Mutational analysis of a nanobody against a DWNN domain-containing protein

The target was a DWNN domain-containing protein from Bilateria: MSCVHYKFSSKLNYDTVTFDGLHISLCDLKRQIMAREKLKAADCDLQITNAQTKEEYTDDNALIPKNSSVIVRRIPIGGVKATSKTYVIVQFCISC

The starting nanobody, numbered sequentially along its chain, was: EVQLVESGGGLVQAGGSLRLSCVASGITLGDGEHAWYRQPPGNERDWVATIEGGTTEYADSVKGRFTVSRDNAKNTLYLQMNSLEPEDTATYYCWDEEHAIWGQGTLVTVSS

A model of the two together, with the target as the first chain:
């Protein structure tokens, strides 16, 4: 059993997503977070940032290692917050 | 129930100014994360500005021209837009991150 720790920017405490294996894809991580938080893909997308490096995960196929900690922000569908490094259209996970 | 209502849009000549308002009801804005987005006709929604606590961030295209602010006594988010350009023409939306809601938007049209 492996896990990733996530925290919404508005909250103080981390929650946990569990999975099998050494990594979870960004697409699967977003899906699990939305299901746990009862968020609908029609209402928002998620911006996922590594809590240590502060870099945004933008590739739906990116592999996030177990025991990672991430910061989560809800963003409007089709909206993109400018970040420091990579800038992509954020519709990939919803269309999965 | 939670609701955001944008206002202040309209037709303005290039070089002009507008101030948009976003009034929240059913929640208190406080020091949470709030943002302005805009959607040009026929295009994807673009991020404009964010305020969280006392920290503000802006898209490169609007830095130095737009200012986001919040008046907690009036439970209202503002966007001051100066030196408007035709490229700023869009429907502007405010966004509440905690509740994942946005309003109906307010149309800004900048004529050349």
């Amino acid at each position: 059993m492996s896990c990733v720790h996530y925290k919404f920017s508005s909250k103080l405490n981390y929650d946990t997503v569990t999975f099998d294996g050494l990594h979870i894809s960004l697409c699967d991580l977003k899906r699990q977070i939305m299901a746990r938080e009862k968020l609908k893909a029609a209402d928002c997308d998620l911006q996922i940032t590594n809590a240590q490096t502060k870099e945004e995960y933008t590739d739906d196929n990116a592999l996030i290692p177990k025991n990672s900690s991430v910061i989560v922000r809800r963003i409007p569908i089709g909206g993109v917050k400018a970040t420091s490094k990579t800038y992509v259209i954020v519709q990939f996970c919803i269309s999965c | 129930e939670v609701q955001l209502v944008e206002s202040g849009g309209g037709l303005v000549q290039a070089g002009g100014s507008l101030r948009l308002s976003c009034v929240a009801s059913g929640i208190t804005l406080g020091d949470g994360e709030h943002a302005w987005y805009r959607q040009p006709p026929g295009n994807e929604r673009d991020w404009v500005a964010t305020i969280e606590g006392g920290t503000t961030e802006y898209a490169d295209s609007v830095k130095g021209r737009f200012t986001v602010s919040r008046d907690n006594a009036k439970n209202t988010l503002y966007l001051q837009m100066n030196s408007l350009e035709p490229e700023d023409t869009a429907t502007y939306y405010c966004w509440d991150e905690e509740h994942a809601i946005w309003g109906q938007g307010t149309l800004v049209t900048v004529s050349s």

All structures and outcomes were computed predictions, with nothing measured in the laboratory.

Round 1 combined E52Y, W95I and A100E. Binder Glu52 in CDR2 had formed a salt bridge with target Arg73. In CDR3, Trp95 had lain against target Cys44, Arg74, Ile75 and Pro76 and hydrogen-bonded to the Arg74 backbone, while Ala100 had touched Cys44 and Arg74. The set amounted to a large downgrade in predicted binding. No reliable pose emerged, possibly because isoleucine lacks tryptophan's broad ring and hydrogen-bond donor.

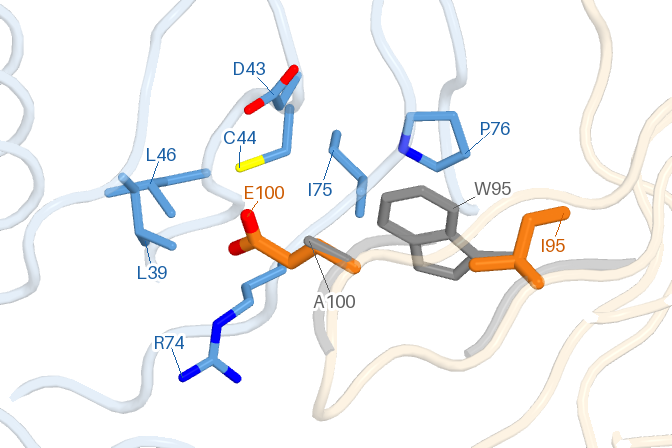
W95I and A100E are overlaid on the earlier pose, with old side chains gray, new ones orange and target residues, including Cys44 and Arg74, blue. Here and below, any dashes link polar atoms that lie close in one sampled model; the text follows the consensus of the predictions, so the two can differ.

Round 2 introduced E33I, T50V, E57V and A100G. Binder Glu33 in CDR1 had hydrogen-bonded to target Ser9 and paired with Arg73, Glu57 had paired with target Lys81, and Thr50 had lacked a steady partner. Against the incumbent, predicted binding was weaker. The placement was uncertain, but losing two salt bridges and the Ala100 methyl may have contributed.

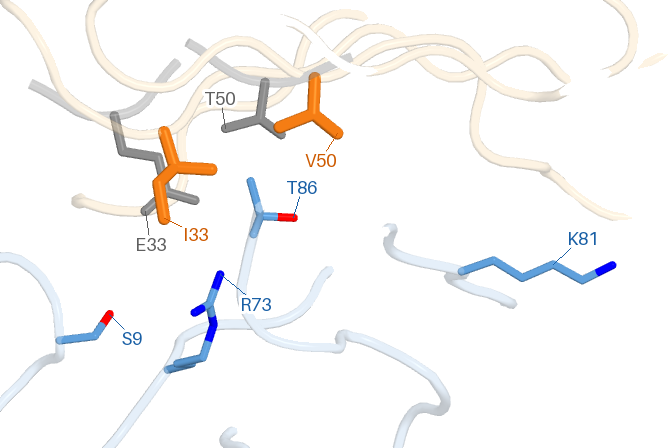
E33I and T50V are shown with target Ser9, Arg73 and Lys81.

Round 3 paired T50S, at a noncontacting position, with W95Q, which replaced the ring covering target Arg74 to Pro76. Upon these mutations, the complex was predicted to form far less readily. No dependable pose resulted. Glutamine can donate a hydrogen bond but probably could not replace the aromatic surface.

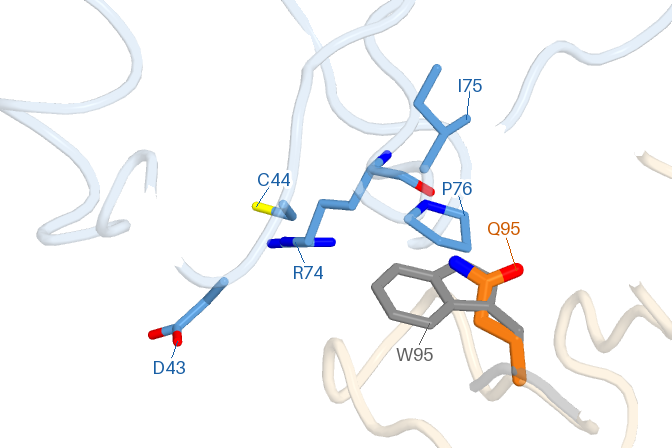
W95Q is overlaid on the earlier pose beside target Arg74, Ile75 and Pro76.

Round 4 tested E52I, T55D, H99Y and A100N. Only binder Glu52 and Ala100 had made steady contacts, the former with target Arg73 and the latter with Cys44 and Arg74. This was a large predicted downgrade. The new contacts were unresolved, although polar asparagine may have suited the Cys44 patch poorly.

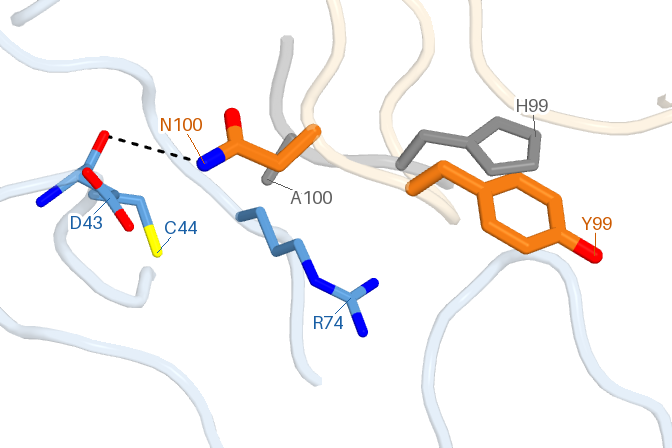
A100N and H99Y appear with target Asp43, Cys44 and Arg74.

Round 5 made E57Y and E97Y. Binder Glu57 had paired with target Lys81, while Glu97 in CDR3 had held target Arg74 through packing, a salt bridge and hydrogen bonds involving the backbone. Modelled binding was weaker than the incumbent's. The pose was indeterminate, plausibly because neutral tyrosines could not complement these positive charges.

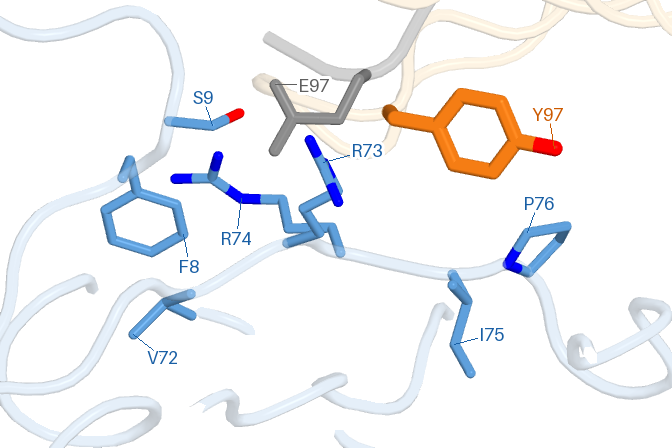
E97Y is shown beside target Arg73 and Arg74.

Round 6 combined E33L, at the residue contacting target Ser9 and Arg73, with H99Y, at one lacking steady contacts. With both in place, the modelled complex formed less readily. No trustworthy pose was obtained, and the cost could not be assigned to either mutation.

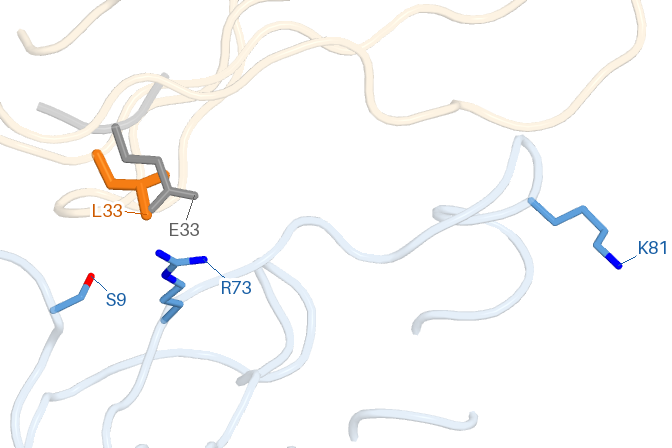
E33L appears with target Ser9, Arg73 and Lys81.

Round 7 introduced E33D, G54S and A100V. Binder Glu33 had engaged target Ser9 and Arg73, Ala100 had touched target Cys44 and Arg74, and Gly54 had lacked a partner. The set was a predicted upgrade and became the incumbent. Asp33 kept both polar interactions and added packing against target Arg73, Val100 met target Asp43 and Cys44, and Ser54 stayed free. Binder Glu52 also gained contact with target Ser9. A closer fit from the shorter acid or the bulkier valine may have helped.

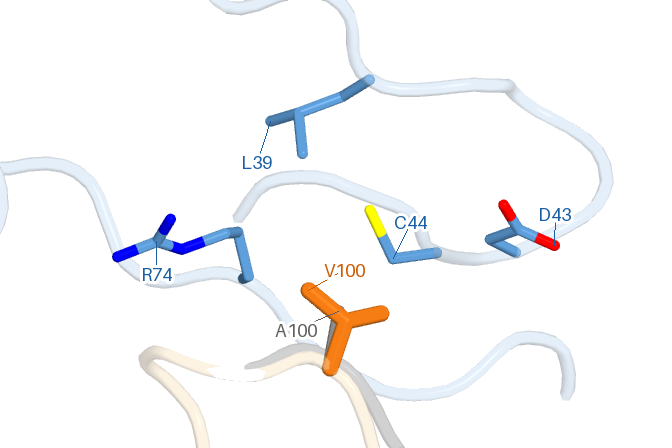
A100V is shown with target Leu39, Asp43, Cys44 and Arg74.

Round 8 tested G32Y, D33L, E52I and S54D. Binder Asp33 and Glu52 had each contacted target Ser9 and paired with Arg73, whereas Gly32 and Ser54 had made no steady contact. Against the incumbent, predicted binding was stronger, and all four mutations were carried forward. Leu33 rested against target Arg73, Ile52 grazed target Ser9, Ser10 and Arg73, Tyr32 brushed Ser10, and Asp54 remained free. Binder Glu98 gained a salt bridge to target Arg74, while Glu97 lost its packing with Arg73. Nonpolar contact could apparently replace some charge pairing at Arg73, perhaps because arginine also offers a hydrocarbon stem.

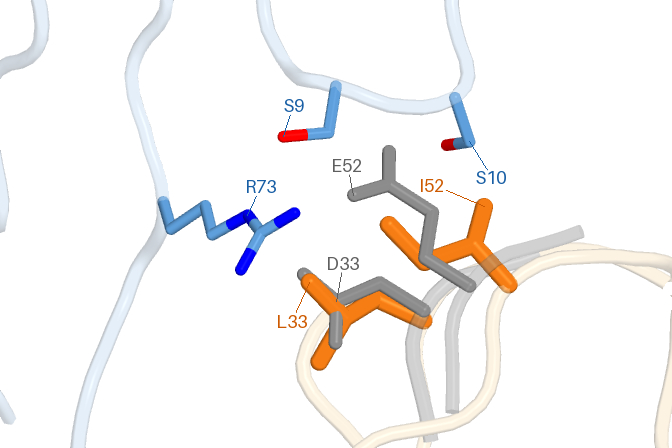
D33L and E52I appear with target Ser9, Ser10 and Arg73.

Round 9 made Y32M, L33D, I52K and E97S. The first three binder residues had bordered the target's Ser9, Ser10 and Arg73 patch, and Glu97 had held target Arg74. Upon these mutations, the complex was predicted to form far less readily. No credible pose was found. Adding lysine near one arginine while removing the acid from the other was plausibly unfavorable.

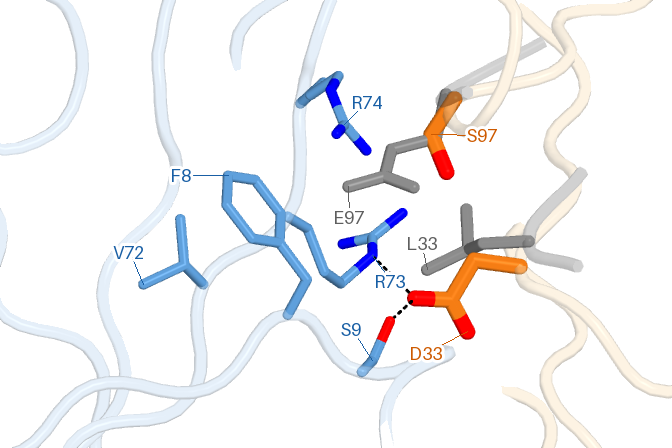
E97S and L33D are shown with target Ser9, Arg73 and Arg74.

Round 10 paired Y32M, at a light contact with target Ser10, with W95Y, at the ring spanning target Arg74 to Pro76. The pair represented a large downgrade in computed binding. Its contacts could not be established, but a third loss involving Trp95 suggested that even another aromatic could not match the indole.

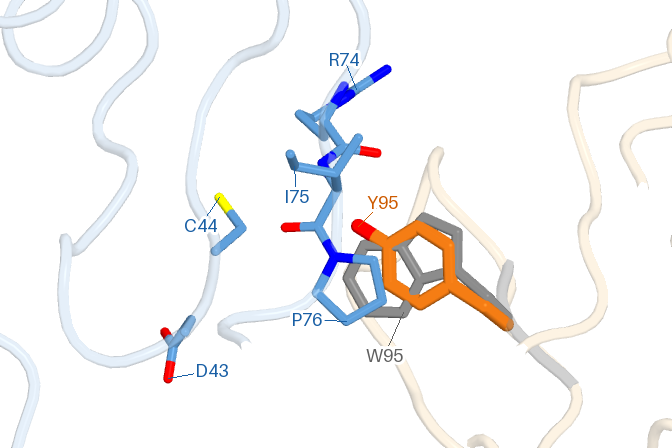
W95Y is overlaid on the earlier pose near target Cys44, Arg74 and Pro76.

Round 11 combined T50V, I52T and E98L. Binder Thr50 and Ile52 had both grazed target Arg73, and Glu98 had formed salt bridges with target Lys11 and Arg74. Relative to the incumbent, predicted binding was much weaker. Val50 kept its light contact, Thr52 had no steady partner, and Leu98 only skimmed target Ser10 and Arg74. The lost charge pairing was a likely contributor.

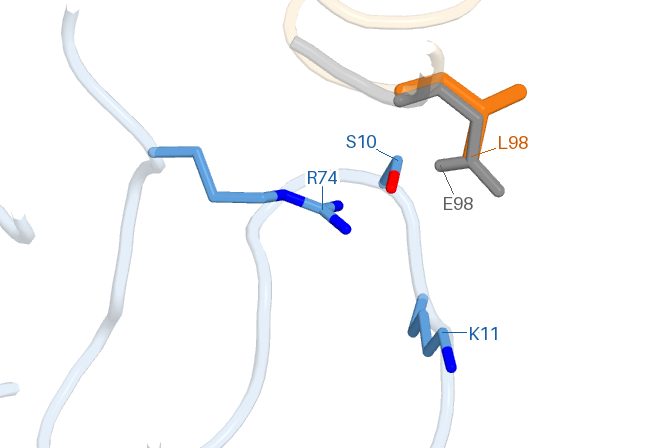
E98L appears with target Ser10, Lys11 and Arg74.

Round 12 tested L33V and E57V. Binder Leu33 had leaned on target Arg73, which by now was also the salt-bridge partner of Glu57. After these mutations, the modelled complex formed less readily. Val33 made only glancing contacts, Val57 made no steady ones, and the pose shifted. The binder framework gained contacts with target Gly79 and Val80, while Trp95 lost target Cys44 and Arg74. The hold on Arg73 may therefore have helped position CDR3.

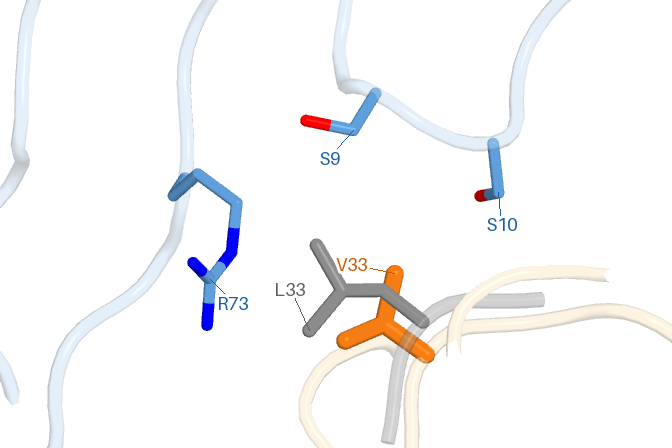
L33V is shown with target Ser9, Ser10 and Arg73.

Round 13 introduced T50V, I52Y and V100P. Binder Thr50 and Ile52 had lightly touched target Arg73, and Val100 had sat against target Asp43 and Cys44. The result was a large predicted downgrade, with no reliable placement. Proline may have distorted CDR3, or tyrosine may have crowded the interface.

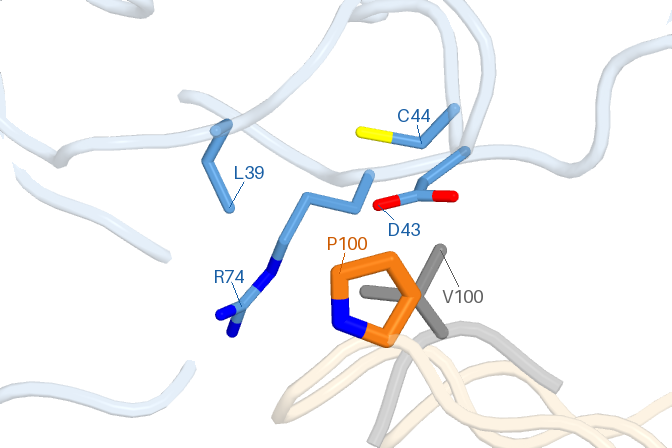
V100P appears with target Asp43 and Cys44.

Round 14 made Y32F, T50V, E97S and E98R. Binder Tyr32 and Thr50 had made marginal contacts, while both glutamates had paired with target Arg74, and Glu98 also with Lys11. Compared with the incumbent, computed binding was weaker. The nanobody adopted a different pose, in which the Ser97 and Arg98 backbones hydrogen-bonded to target Tyr57 and Thr53, respectively, and Ser97 touched target Pro65. The less acidic loop probably no longer matched the original basic site.

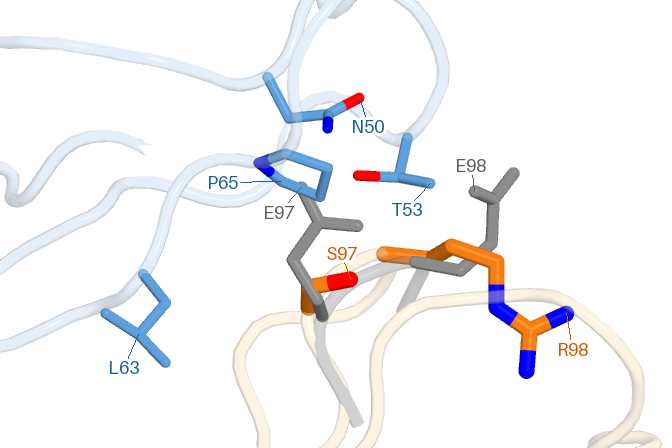
E97S and E98R appear near target Thr53, Leu63 and Pro65, with the old binder overlaid on the new pose.

Round 15 paired Y32G and H34N in CDR1. Binder Tyr32 had brushed target Ser10, and His34 had lacked a steady partner. Upon these mutations, the complex was predicted to form more readily, and both were kept. Gly32 still grazed Ser10, and Asn34 made no steady contact. Binder Glu97 regained packing with target Arg73, while Glu98 lost its salt bridge to Arg74. These contacts did not clearly explain the gain.

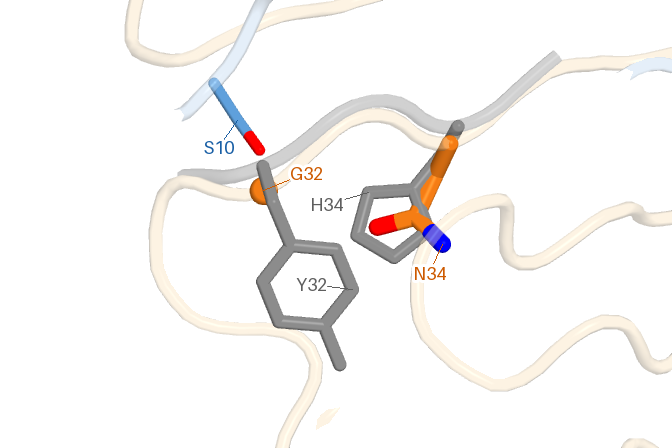
Y32G and H34N are shown with target Ser10.

Round 16 combined L33A, I52S, E57Y and E98D. Binder Leu33 and Glu57 had engaged target Arg73, Ile52 had rested on target Ser9 and Ser10, and Glu98 had paired with target Lys11 and hydrogen-bonded through its backbone to Arg74. Against the incumbent, predicted binding was far weaker. No dependable pose remained, perhaps because three shorter side chains and a lost charge loosened several contacts at once.

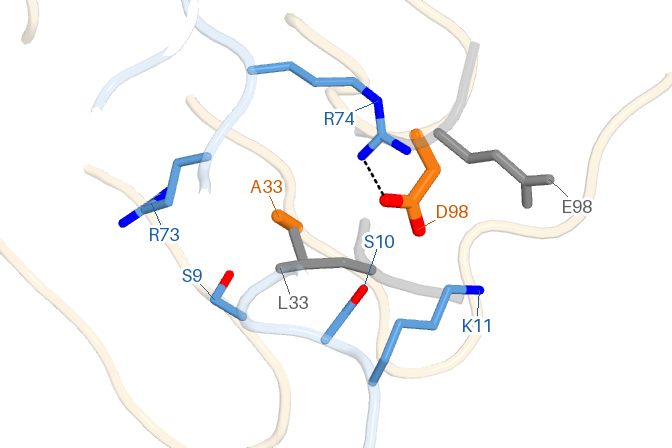
E98D and L33A appear with target Lys11, Arg73 and Arg74.

The best design came from round 15 and differed from the start by E33L, H34N, E52I, G54D and A100V. Its predicted binding was far better than the start's, and its interface was modelled with moderate confidence.

Its sequence was: EVQLVESGGGLVQAGGSLRLSCVASGITLGDGLNAWYRQPPGNERDWVATIIGDTTEYADSVKGRFTVSRDNAKNTLYLQMNSLEPEDTATYYCWDEEHVIWGQGTLVTVSS

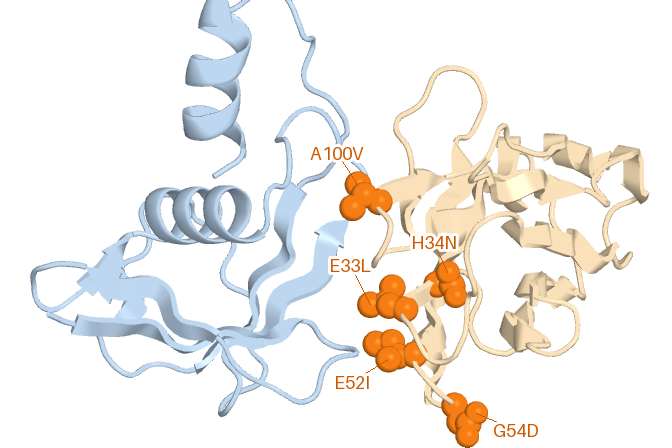
The final complex is shown with the target pale blue, the binder pale orange and side chains that differ from the start as orange spheres.

Overall, the predictions favored a binder built around the target stretch from Arg73 to Pro76. They favored tryptophan at binder position 95 to cover Arg74 to Pro76, and glutamates at 57, 97 and 98 to pair with target Arg73, Arg74 and Lys11, respectively. Aliphatic side chains completed the site, with Leu33 on target Arg73, Ile52 on target Ser9 and Ser10, and Val100 on target Asp43 and Cys44. In the binder framework, Tyr37 and Trp102 met target Pro76, and Arg45 hydrogen-bonded to the target Ile77 backbone.

The predictions disfavored variants that replaced Trp95 or those three glutamates, put positive charge at 52 or 98, shortened Leu33, or placed glycine, proline or a polar residue at 100. These preferences were inferred from grouped mutations and may depend on context, since Leu33 and Ile52 each appeared in a losing variant before they were retained together.